Target, phosphoglycerate mutase from Clostridia: MELVTVRDGSRTVYVEKNLIKQVVIHPQIQQVPGAPAHICGIMLYERIPVVFFRLGDSGSCACGFILGLRDGTMMGVTGEPGTEESGEPGEMAEAMPGIWEKKCDTIE

Starting antibody Fv, with heavy (HC) and light (LC) chains each numbered sequentially: VH: QVQLVQSGAEVKKPGASVKVSCKAFGYTFIDYFIHWVRQAPGQGLEWVGWINTRFGNTNYAQKFQGRVTMTRDTSISTAYMELSRLRSDDTAVYYCARSKQSQPALKIWGQGTMVTVSS VL: DIQMTQSPSSVSASVGDRVTIACRASESIKKDLNWYQQRPGKAPQLLIYAASKLVSGVPSRFSGSGSGTDFTLTINSLQPEDFATYYCQQSARRTFTFGGGTKLEIK

Computed backbone of the complex, before any changes:
Amino acid sequence: MELVTVRDGSRTVYVEKNLIKQVVIHPQIQQVPGAPAHICGIMLYERIPVVFFRLGDSGSCACGFILGLRDGTMMGVTGEPGTEESGEPGEMAEAMPGIWEKKCDTIE
Amino acid sequence: QVQLVQSGAEVKKPGASVKVSCKAFGYTFIDYFIHWVRQAPGQGLEWVGWINTRFGNTNYAQKFQGRVTMTRDTSISTAYMELSRLRSDDTAVYYCARSKQSQPALKIWGQGTMVTVSS
Amino acid sequence: DIQMTQSPSSVSASVGDRVTIACRASESIKKDLNWYQQRPGKAPQLLIYAASKLVSGVPSRFSGSGSGTDFTLTINSLQPEDFATYYCQQSARRTFTFGGGTKLEIK
Repeated sequence: MELVTVRDGSRTVYVEKNLIKQVVIHPQIQQVPGAPAHICGIMLYERIPVVFFRLGDSGSCACGFILGLRDGTMMGVTGEPGTEESGEPGEMAEAMPGIWEKKCDTIE
Repeated sequence: QVQLVQSGAEVKKPGASVKVSCKAFGYTFIDYFIHWVRQAPGQGLEWVGWINTRFGNTNYAQKFQGRVTMTRDTSISTAYMELSRLRSDDTAVYYCARSKQSQPALKIWGQGTMVTVSS
Repeated sequence: DIQMTQSPSSVSASVGDRVTIACRASESIKKDLNWYQQRPGKAPQLLIYAASKLVSGVPSRFSGSGSGTDFTLTINSLQPEDFATYYCQQSARRTFTFGGGTKLEIK
């Protein structure tokens, strides 16, 4: 499967390329006062409000990735864009449909 | 120290619902999954499902699809499992446990919550 | 969901014995297999993850092996505290599955 990397601090996730509707450079995300820490805010995409999620601790907003999920909903993630990669499901752990992390040997 | 603390024992009648809570201490709640595992008296462990605390998405064992709902409240670092249309064979100790997405073994467990379903 | 078959369901052994417990998956799970120990009235404790990796603090008399569909937990030189129930668990897919358990009893 073809993947695009998204980095936020020390955390790297891998997004299936076919889910990406748009990549927005320096996205205009409106913060929502009182929102949970993992919610960056909301941005409109084609007149539809899209909730943006924070992947890690640094809160990087270099790019916004608008994803169309398999169930028809949309979500956003923010981060720094990385490289395109190929990956095998057995080497990856799926956090949600279409968003992956590499497996590791460390137990926490 | 890292720990998971669960709500107290529940006694329910058949057909009711139960909601068990699991509060996390000593770590960043949204960085780990919460799993629910149950054990009927004298029986083995049975995985019920997990919730990704960051995004709120879930996966449930096939047996529980349609009867279980897992949620969380990130503002109080708490996960919940609600089981509906209870039957007597739902009587069990319900554990929460956490895992990292990248290494999904269950190292940290709550103390367990006894749910008794009887008429 | 992947089925996990554990054998034997119970075993009687003496202190100092070597015991092996088997776990079989209904399809390949590579090395995504964990082992747990549970003492009566207690939450399970993780012993081994990734088929063969010992959790810090677990005695070296415990070892795990296998890949694909067939896995083994071995306990060398049983100690009194090892009499408990042991579970395998696959973590290879979106849903997880425990084996039925192996009760290790003192002879």

All structures and outcomes described here were predicted rather than measured, and real binding may differ.

## Trial 1: HC 104

The first variant carried P to R at HC position 104, and its predicted binding was stronger than that of the starting sequence. The proline, in CDR-H3, had made no lasting target contact, whereas arginine hydrogen-bonded to the backbone of target C104. Nearby, HC Q101 and S102 found new backbone partners, while HC S102 and Q103 lost their bonds to target C104. Both arginine's reach and the removal of proline's rigid ring may have helped. This variant became the parent sequence.

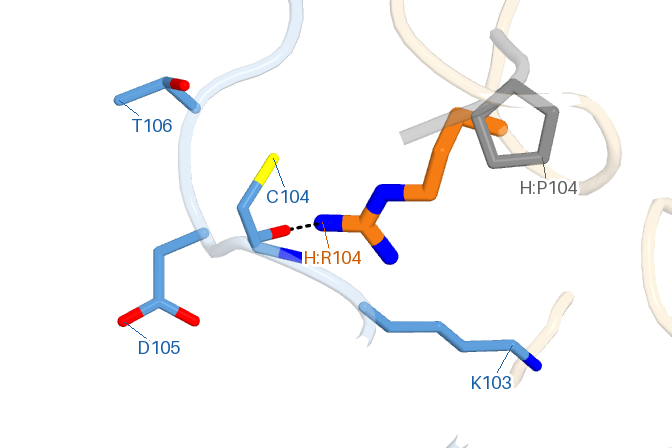
P to R at HC position 104 near target K103 to T106, with the old side chain gray, the new one orange and target residues blue. Dashes in these pictures mark polar contacts in a single prediction; a bond that most other predictions lack is treated as absent in the text.

## Trial 2: HC 101

Q to V at HC position 101 rendered the antibody a more potent binder in the prediction. This CDR-H3 glutamine had rested against target A93 and hydrogen-bonded to the backbone of target K102 and C104. Valine gave up those bonds but nestled against target A93, A95 and E101, suggesting that a compact nonpolar group suited the small alanines. HC S102 also regained its backbone pairing with target C104, and HC K100 formed a salt bridge with target E108. The change was kept.

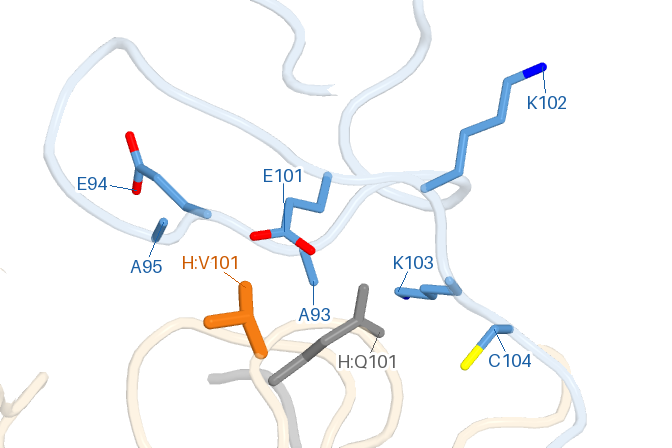
Q to V at HC position 101, with target A93 to A95 and E101 to C104.

## Trial 3: HC 33 and LC 32

F to Y at HC position 33 with D to K at LC position 32: a far worse predicted binder. In CDR-H1, tyrosine traded phenylalanine's contact with target A95 for packing and a hydrogen bond with target E101, and HC N52 and V101 lost hold of A95 too. In CDR-L1, lysine erased the salt bridge to target K103 and put like charges near each other. Either change could have caused the damage, and neither was kept.

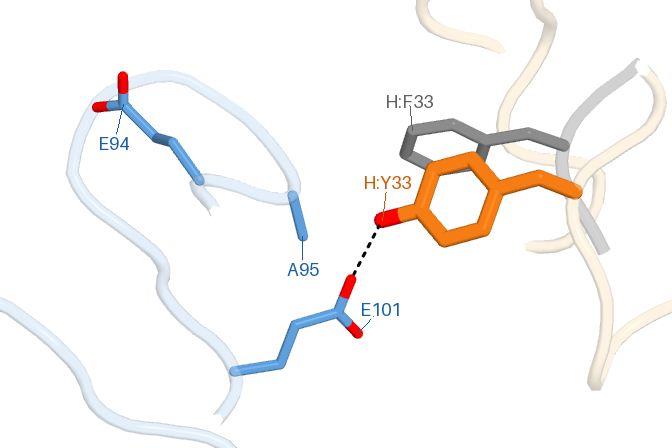
F to Y at HC position 33, with target E94, A95 and E101.

## Trial 4: HC 102 and 103

With S to N at HC position 102 and Q to N at HC position 103, the binder was predicted to outperform the parent sequence. Both CDR-H3 residues preserved their bonds to target C104. HC N102 added a hydrogen bond to the backbone of target K102, and HC N103 did likewise with target T106, which HC K100 now also bonded to. Short amides can donate and accept hydrogen bonds, which plausibly suited this accessible backbone. Both changes were carried forward, their separate contributions unknown.

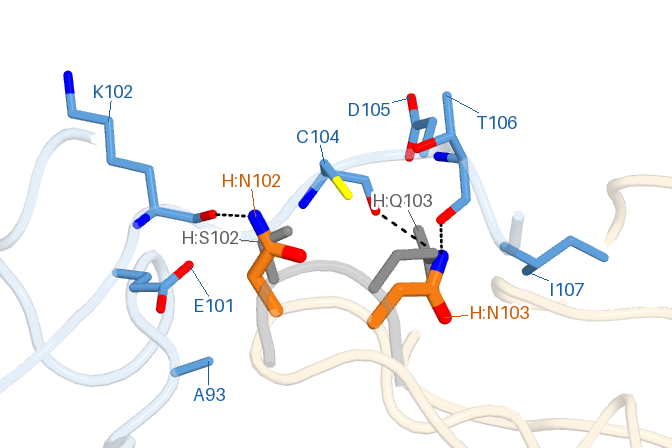
S to N at HC position 102 and Q to N at HC position 103, with target residues including K102, C104 and T106.

## Trial 5: HC 107 and LC 91

The variant with K to A at HC position 107 and S to D at LC position 91 brought no predicted gain or loss. Alanine, in CDR-H3, still touched target I107 but gave up lysine's salt bridge to target E108. LC position 91 made no consistent contact either way. The bridge may have been dispensable, or offset by new packing, such as LC L46 against target I107. The parent sequence stood.

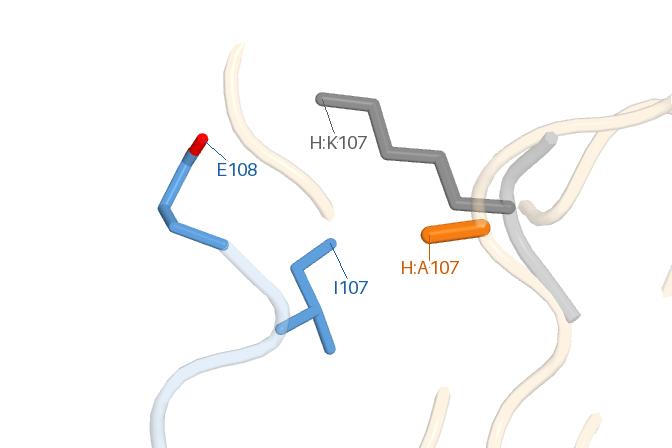
K to A at HC position 107, with target I107 and E108.

## Trial 6: LC 91

Following S to D at LC position 91 alone, predicted binding was essentially unaltered. Neither side chain at this CDR-L3 site engaged the target steadily, so the new charge apparently lacked a partner. Elsewhere, HC Y32 merely moved its hydrogen bond from the backbone of target E108 to the side chain. The change was not adopted here.

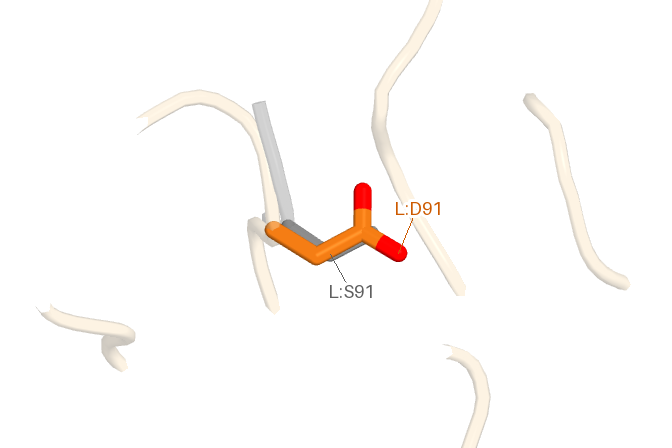
S to D at LC position 91, with no target residue near enough to draw.

## Trial 7: HC 104

The next variant carried R to T at HC position 104, and its predicted binding was far weaker than that of the parent sequence. By this stage, the arginine was hydrogen-bonding to the backbone of target E94. Threonine, like the original proline, found no stable contact. The position seemed to need a long hydrogen-bond donor, perhaps also a positive charge, although the lost bond alone may not explain so large a drop. Arginine stayed.

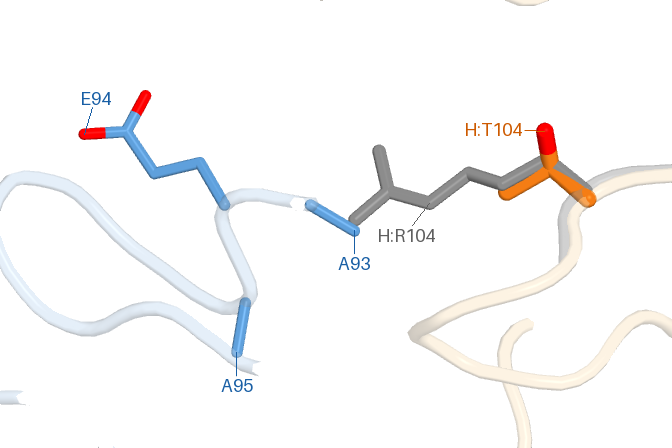
R to T at HC position 104, with target A93, E94 and A95.

## Trial 8: LC 53

K to H at LC position 53 left the modelled binder about as potent as before. The CDR-L2 lysine had lain against target D105 and formed a salt bridge with it. Histidine, usually uncharged, retained only the packing. The bridge apparently added little, as often happens when water competes for the charges. Lysine was retained.

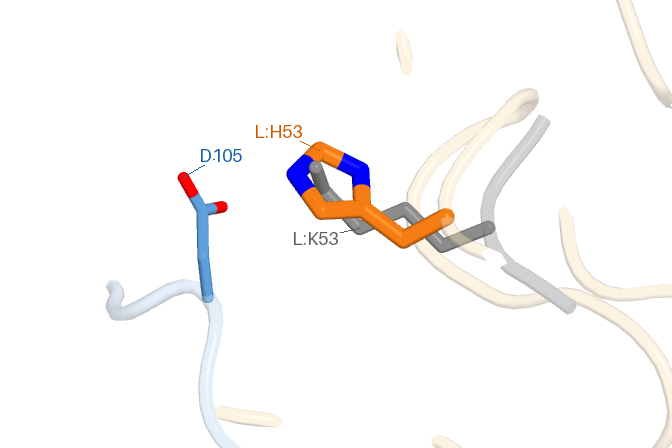
K to H at LC position 53, with target D105.

## Trial 9: HC 103

N to Y at HC position 103: a much poorer binder by prediction. Tyrosine leaned on target I107 but forfeited asparagine's hydrogen bonds to the backbone of target C104 and T106. HC Y32 also lost its packing against target E108, as did LC V55 against target I107. The bulky ring probably disturbed the seating of the target's tail while failing to replace the polar contacts. The change was discarded.

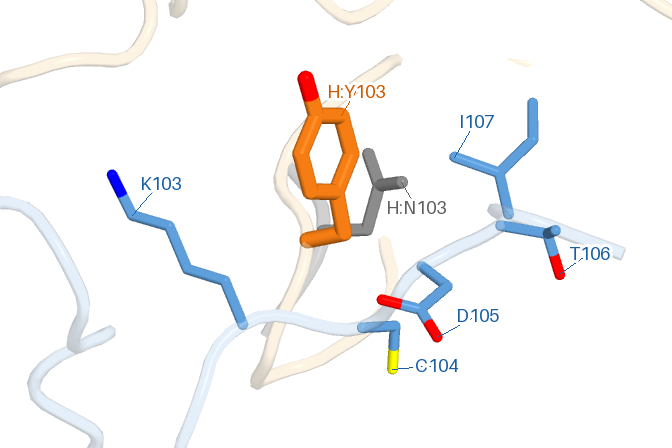
N to Y at HC position 103, with target K103 to I107.

## Trial 10: HC 107, LC 29 and LC 91

With K to A at HC position 107, I to V at LC position 29 and S to D at LC position 91, the binder roughly matched the parent sequence in the prediction. As in trial 5, alanine kept contact with target I107 and let go of target E108. Neither LC site held a steady contact before or after, so trimming the CDR-L1 isoleucine seemed to matter little. None of the changes was adopted.

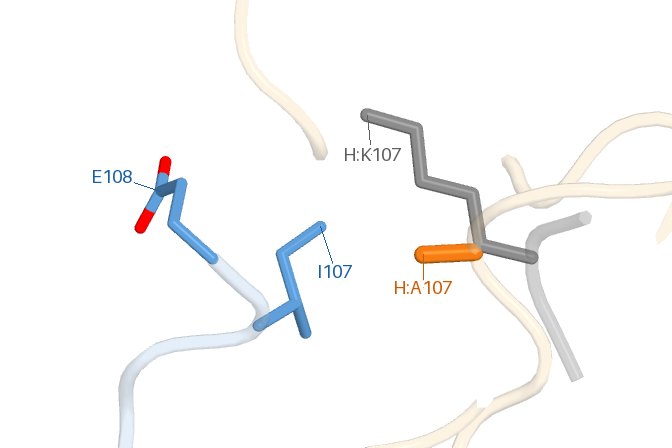
K to A at HC position 107, beside target I107 and E108.

## Trial 11: HC 103

The variant with N to P at HC position 103 was predicted to bind worse and was dropped. Proline, which cannot donate a hydrogen bond, touched target I107 but lost the bonds to target C104 and T106. Next door, HC N102 exchanged its bond to the backbone of target K102 for one to target E91, and LC Y49 lost its bond to target D105. As with tyrosine, packing seemed a poor substitute for hydrogen bonding here.

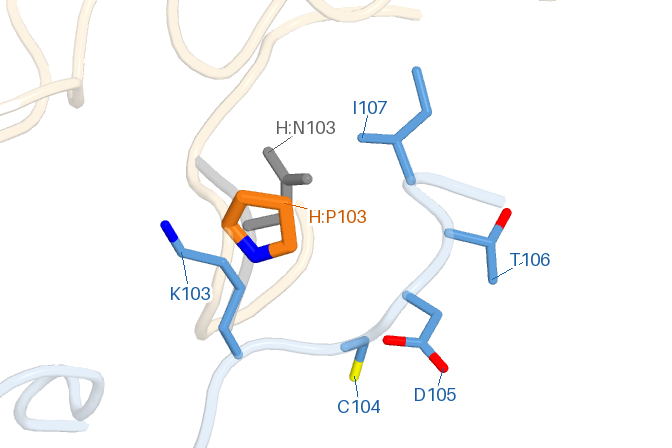
N to P at HC position 103, with target K103 to I107.

## Trial 12: HC 30

Following I to H at HC position 30, computed binding was about the same. Both side chains at this CDR-H1 site rested against target H38, and no other contacts shifted. Simple surface contact appeared sufficient, with no benefit from histidine's polar ring. Isoleucine remained.

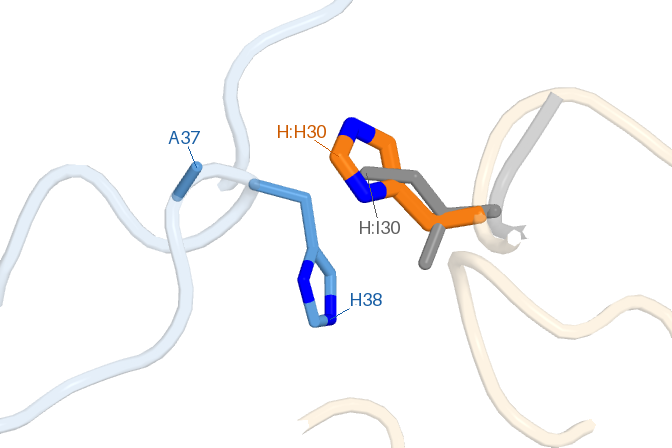
I to H at HC position 30, with target A37 and H38.

## Trial 13: HC 102 and LC 94

This variant combined N to S at HC position 102 with R to K at LC position 94, and its predicted binding was weaker than that of the parent sequence. Serine preserved the backbone pairing with target C104 but lost the bond to target K102. In CDR-L3, lysine failed to maintain arginine's salt bridge to target E94 despite having the same charge, though it also escaped a close approach to the positive target R70. Either loss could have mattered, and both changes were rejected.

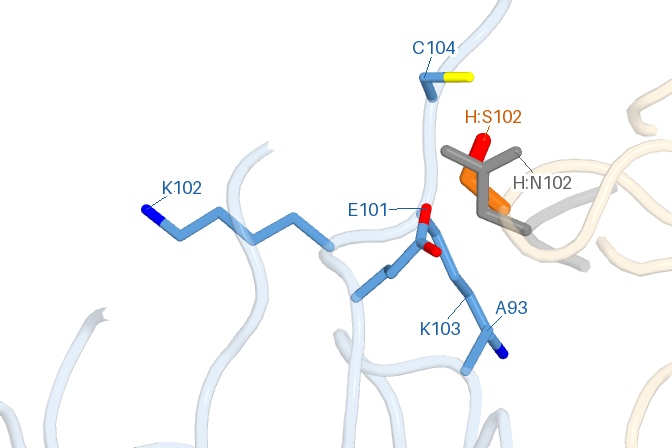
N to S at HC position 102, with target A93 and E101 to C104.

## Trial 14: HC 107, LC 32 and LC 49

K to Y at HC position 107, D to E at LC position 32 and Y to V at LC position 49 together rendered the binder less potent in the model. HC Y107 lost the salt bridge to target E108 and bonded to the backbone of target T106, which HC K100 released. LC E32 preserved the bridge to target K103. In the framework, LC V49 still met target I107 but lacked tyrosine's packing and hydrogen bond with target D105. A looser grip on the tail was plausible, but no single change could be blamed, and none was kept.

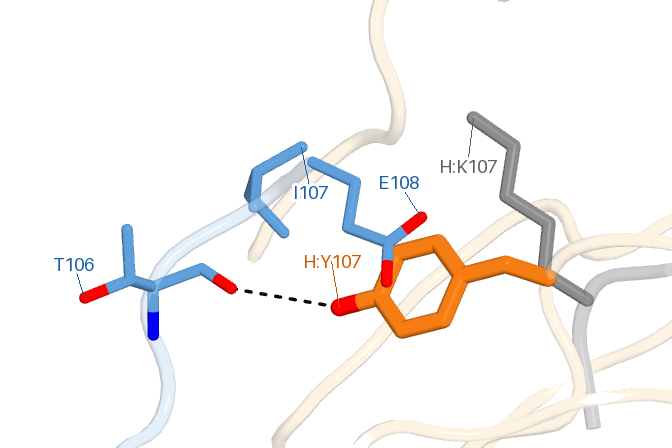
K to Y at HC position 107, with target T106, I107 and E108.

## Trial 15: HC 33, LC 91 and LC 96

F to L at HC position 33, S to D at LC position 91 and F to L at LC position 96: a better predicted binder. HC F33 had by now only grazed target E94 and A95, and its replacement made no regular contact, nor did either residue at LC position 96 in CDR-L3. LC D91 brushed target K103, which gained a hydrogen bond to the backbone of LC A92.

Direct contacts explained little. Since LC D91 alone had been neutral, the gain presumably needed one or both leucines, perhaps because smaller side chains let the loops settle differently. All three changes entered the parent sequence.

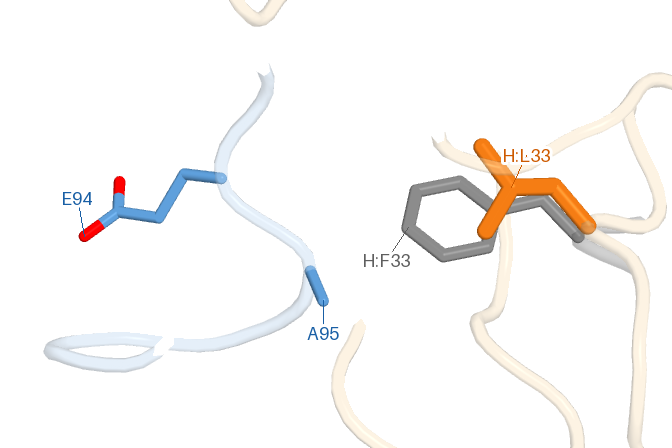
F to L at HC position 33, with target E94 and A95.

## Trial 16: HC 50

With W to Y at HC position 50, the binder was predicted to be on par with the parent sequence. The CDR-H2 tryptophan had only skimmed target E94 and A95, and tyrosine skimmed E94 alone, so ring size seemed unimportant. HC Y32, R98 and K100 lost polar contacts with target E108 at no evident cost. Tryptophan was retained.

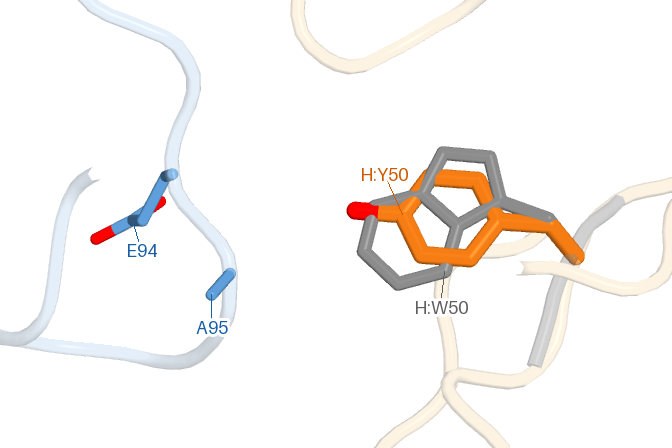
W to Y at HC position 50, with target E94 and A95.

## The resulting design

The best design came from trial 15 and was predicted to bind far better than the start: VH: QVQLVQSGAEVKKPGASVKVSCKAFGYTFIDYLIHWVRQAPGQGLEWVGWINTRFGNTNYAQKFQGRVTMTRDTSISTAYMELSRLRSDDTAVYYCARSKVNNRALKIWGQGTMVTVSS VL: DIQMTQSPSSVSASVGDRVTIACRASESIKKDLNWYQQRPGKAPQLLIYAASKLVSGVPSRFSGSGSGTDFTLTINSLQPEDFATYYCQQDARRTLTFGGGTKLEIK

It carried L33, V101, N102, N103 and R104 in the HC and D91 and L96 in the LC, and its interface was modelled with confidence.

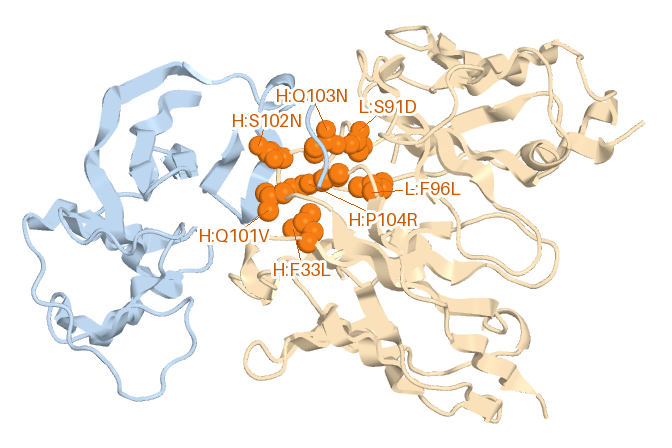
The final complex, with the target pale blue, the binder pale orange and side chains that differ from the start as orange spheres.

Above all, the predictions favored a CDR-H3 that hydrogen-bonded to the target's backbone. That meant short amides at HC 102 and 103 for target K102, C104 and T106, a long arginine at HC 104 for target E94, and lysine at HC 100 for target T106. Among these, HC 101 did better with a compact nonpolar side chain against target A95.

Around that loop, the favored design kept an acid at LC 32 for target K103 and arginine at LC 94 for target E94, while LC Y49 and V55 lay against target I107. HC F55 covered target F53, M75 and M96, HC N52 and N57 bonded to the backbone of target A95, and HC D31 paired with target R11, though these HC positions were never varied. Leucines at HC 33 and LC 96 were favored as a set with LC D91.

The predictions argued most clearly against shortening HC R104 to threonine or placing tyrosine or proline at HC 103. Combined changes also cast suspicion on tyrosine at HC 33 or 107, serine at HC 102, lysine at LC 32 or 94, and valine at LC 49. Salt bridges to target D105 and E108 seemed to count for less than a close fit to the neighboring backbone.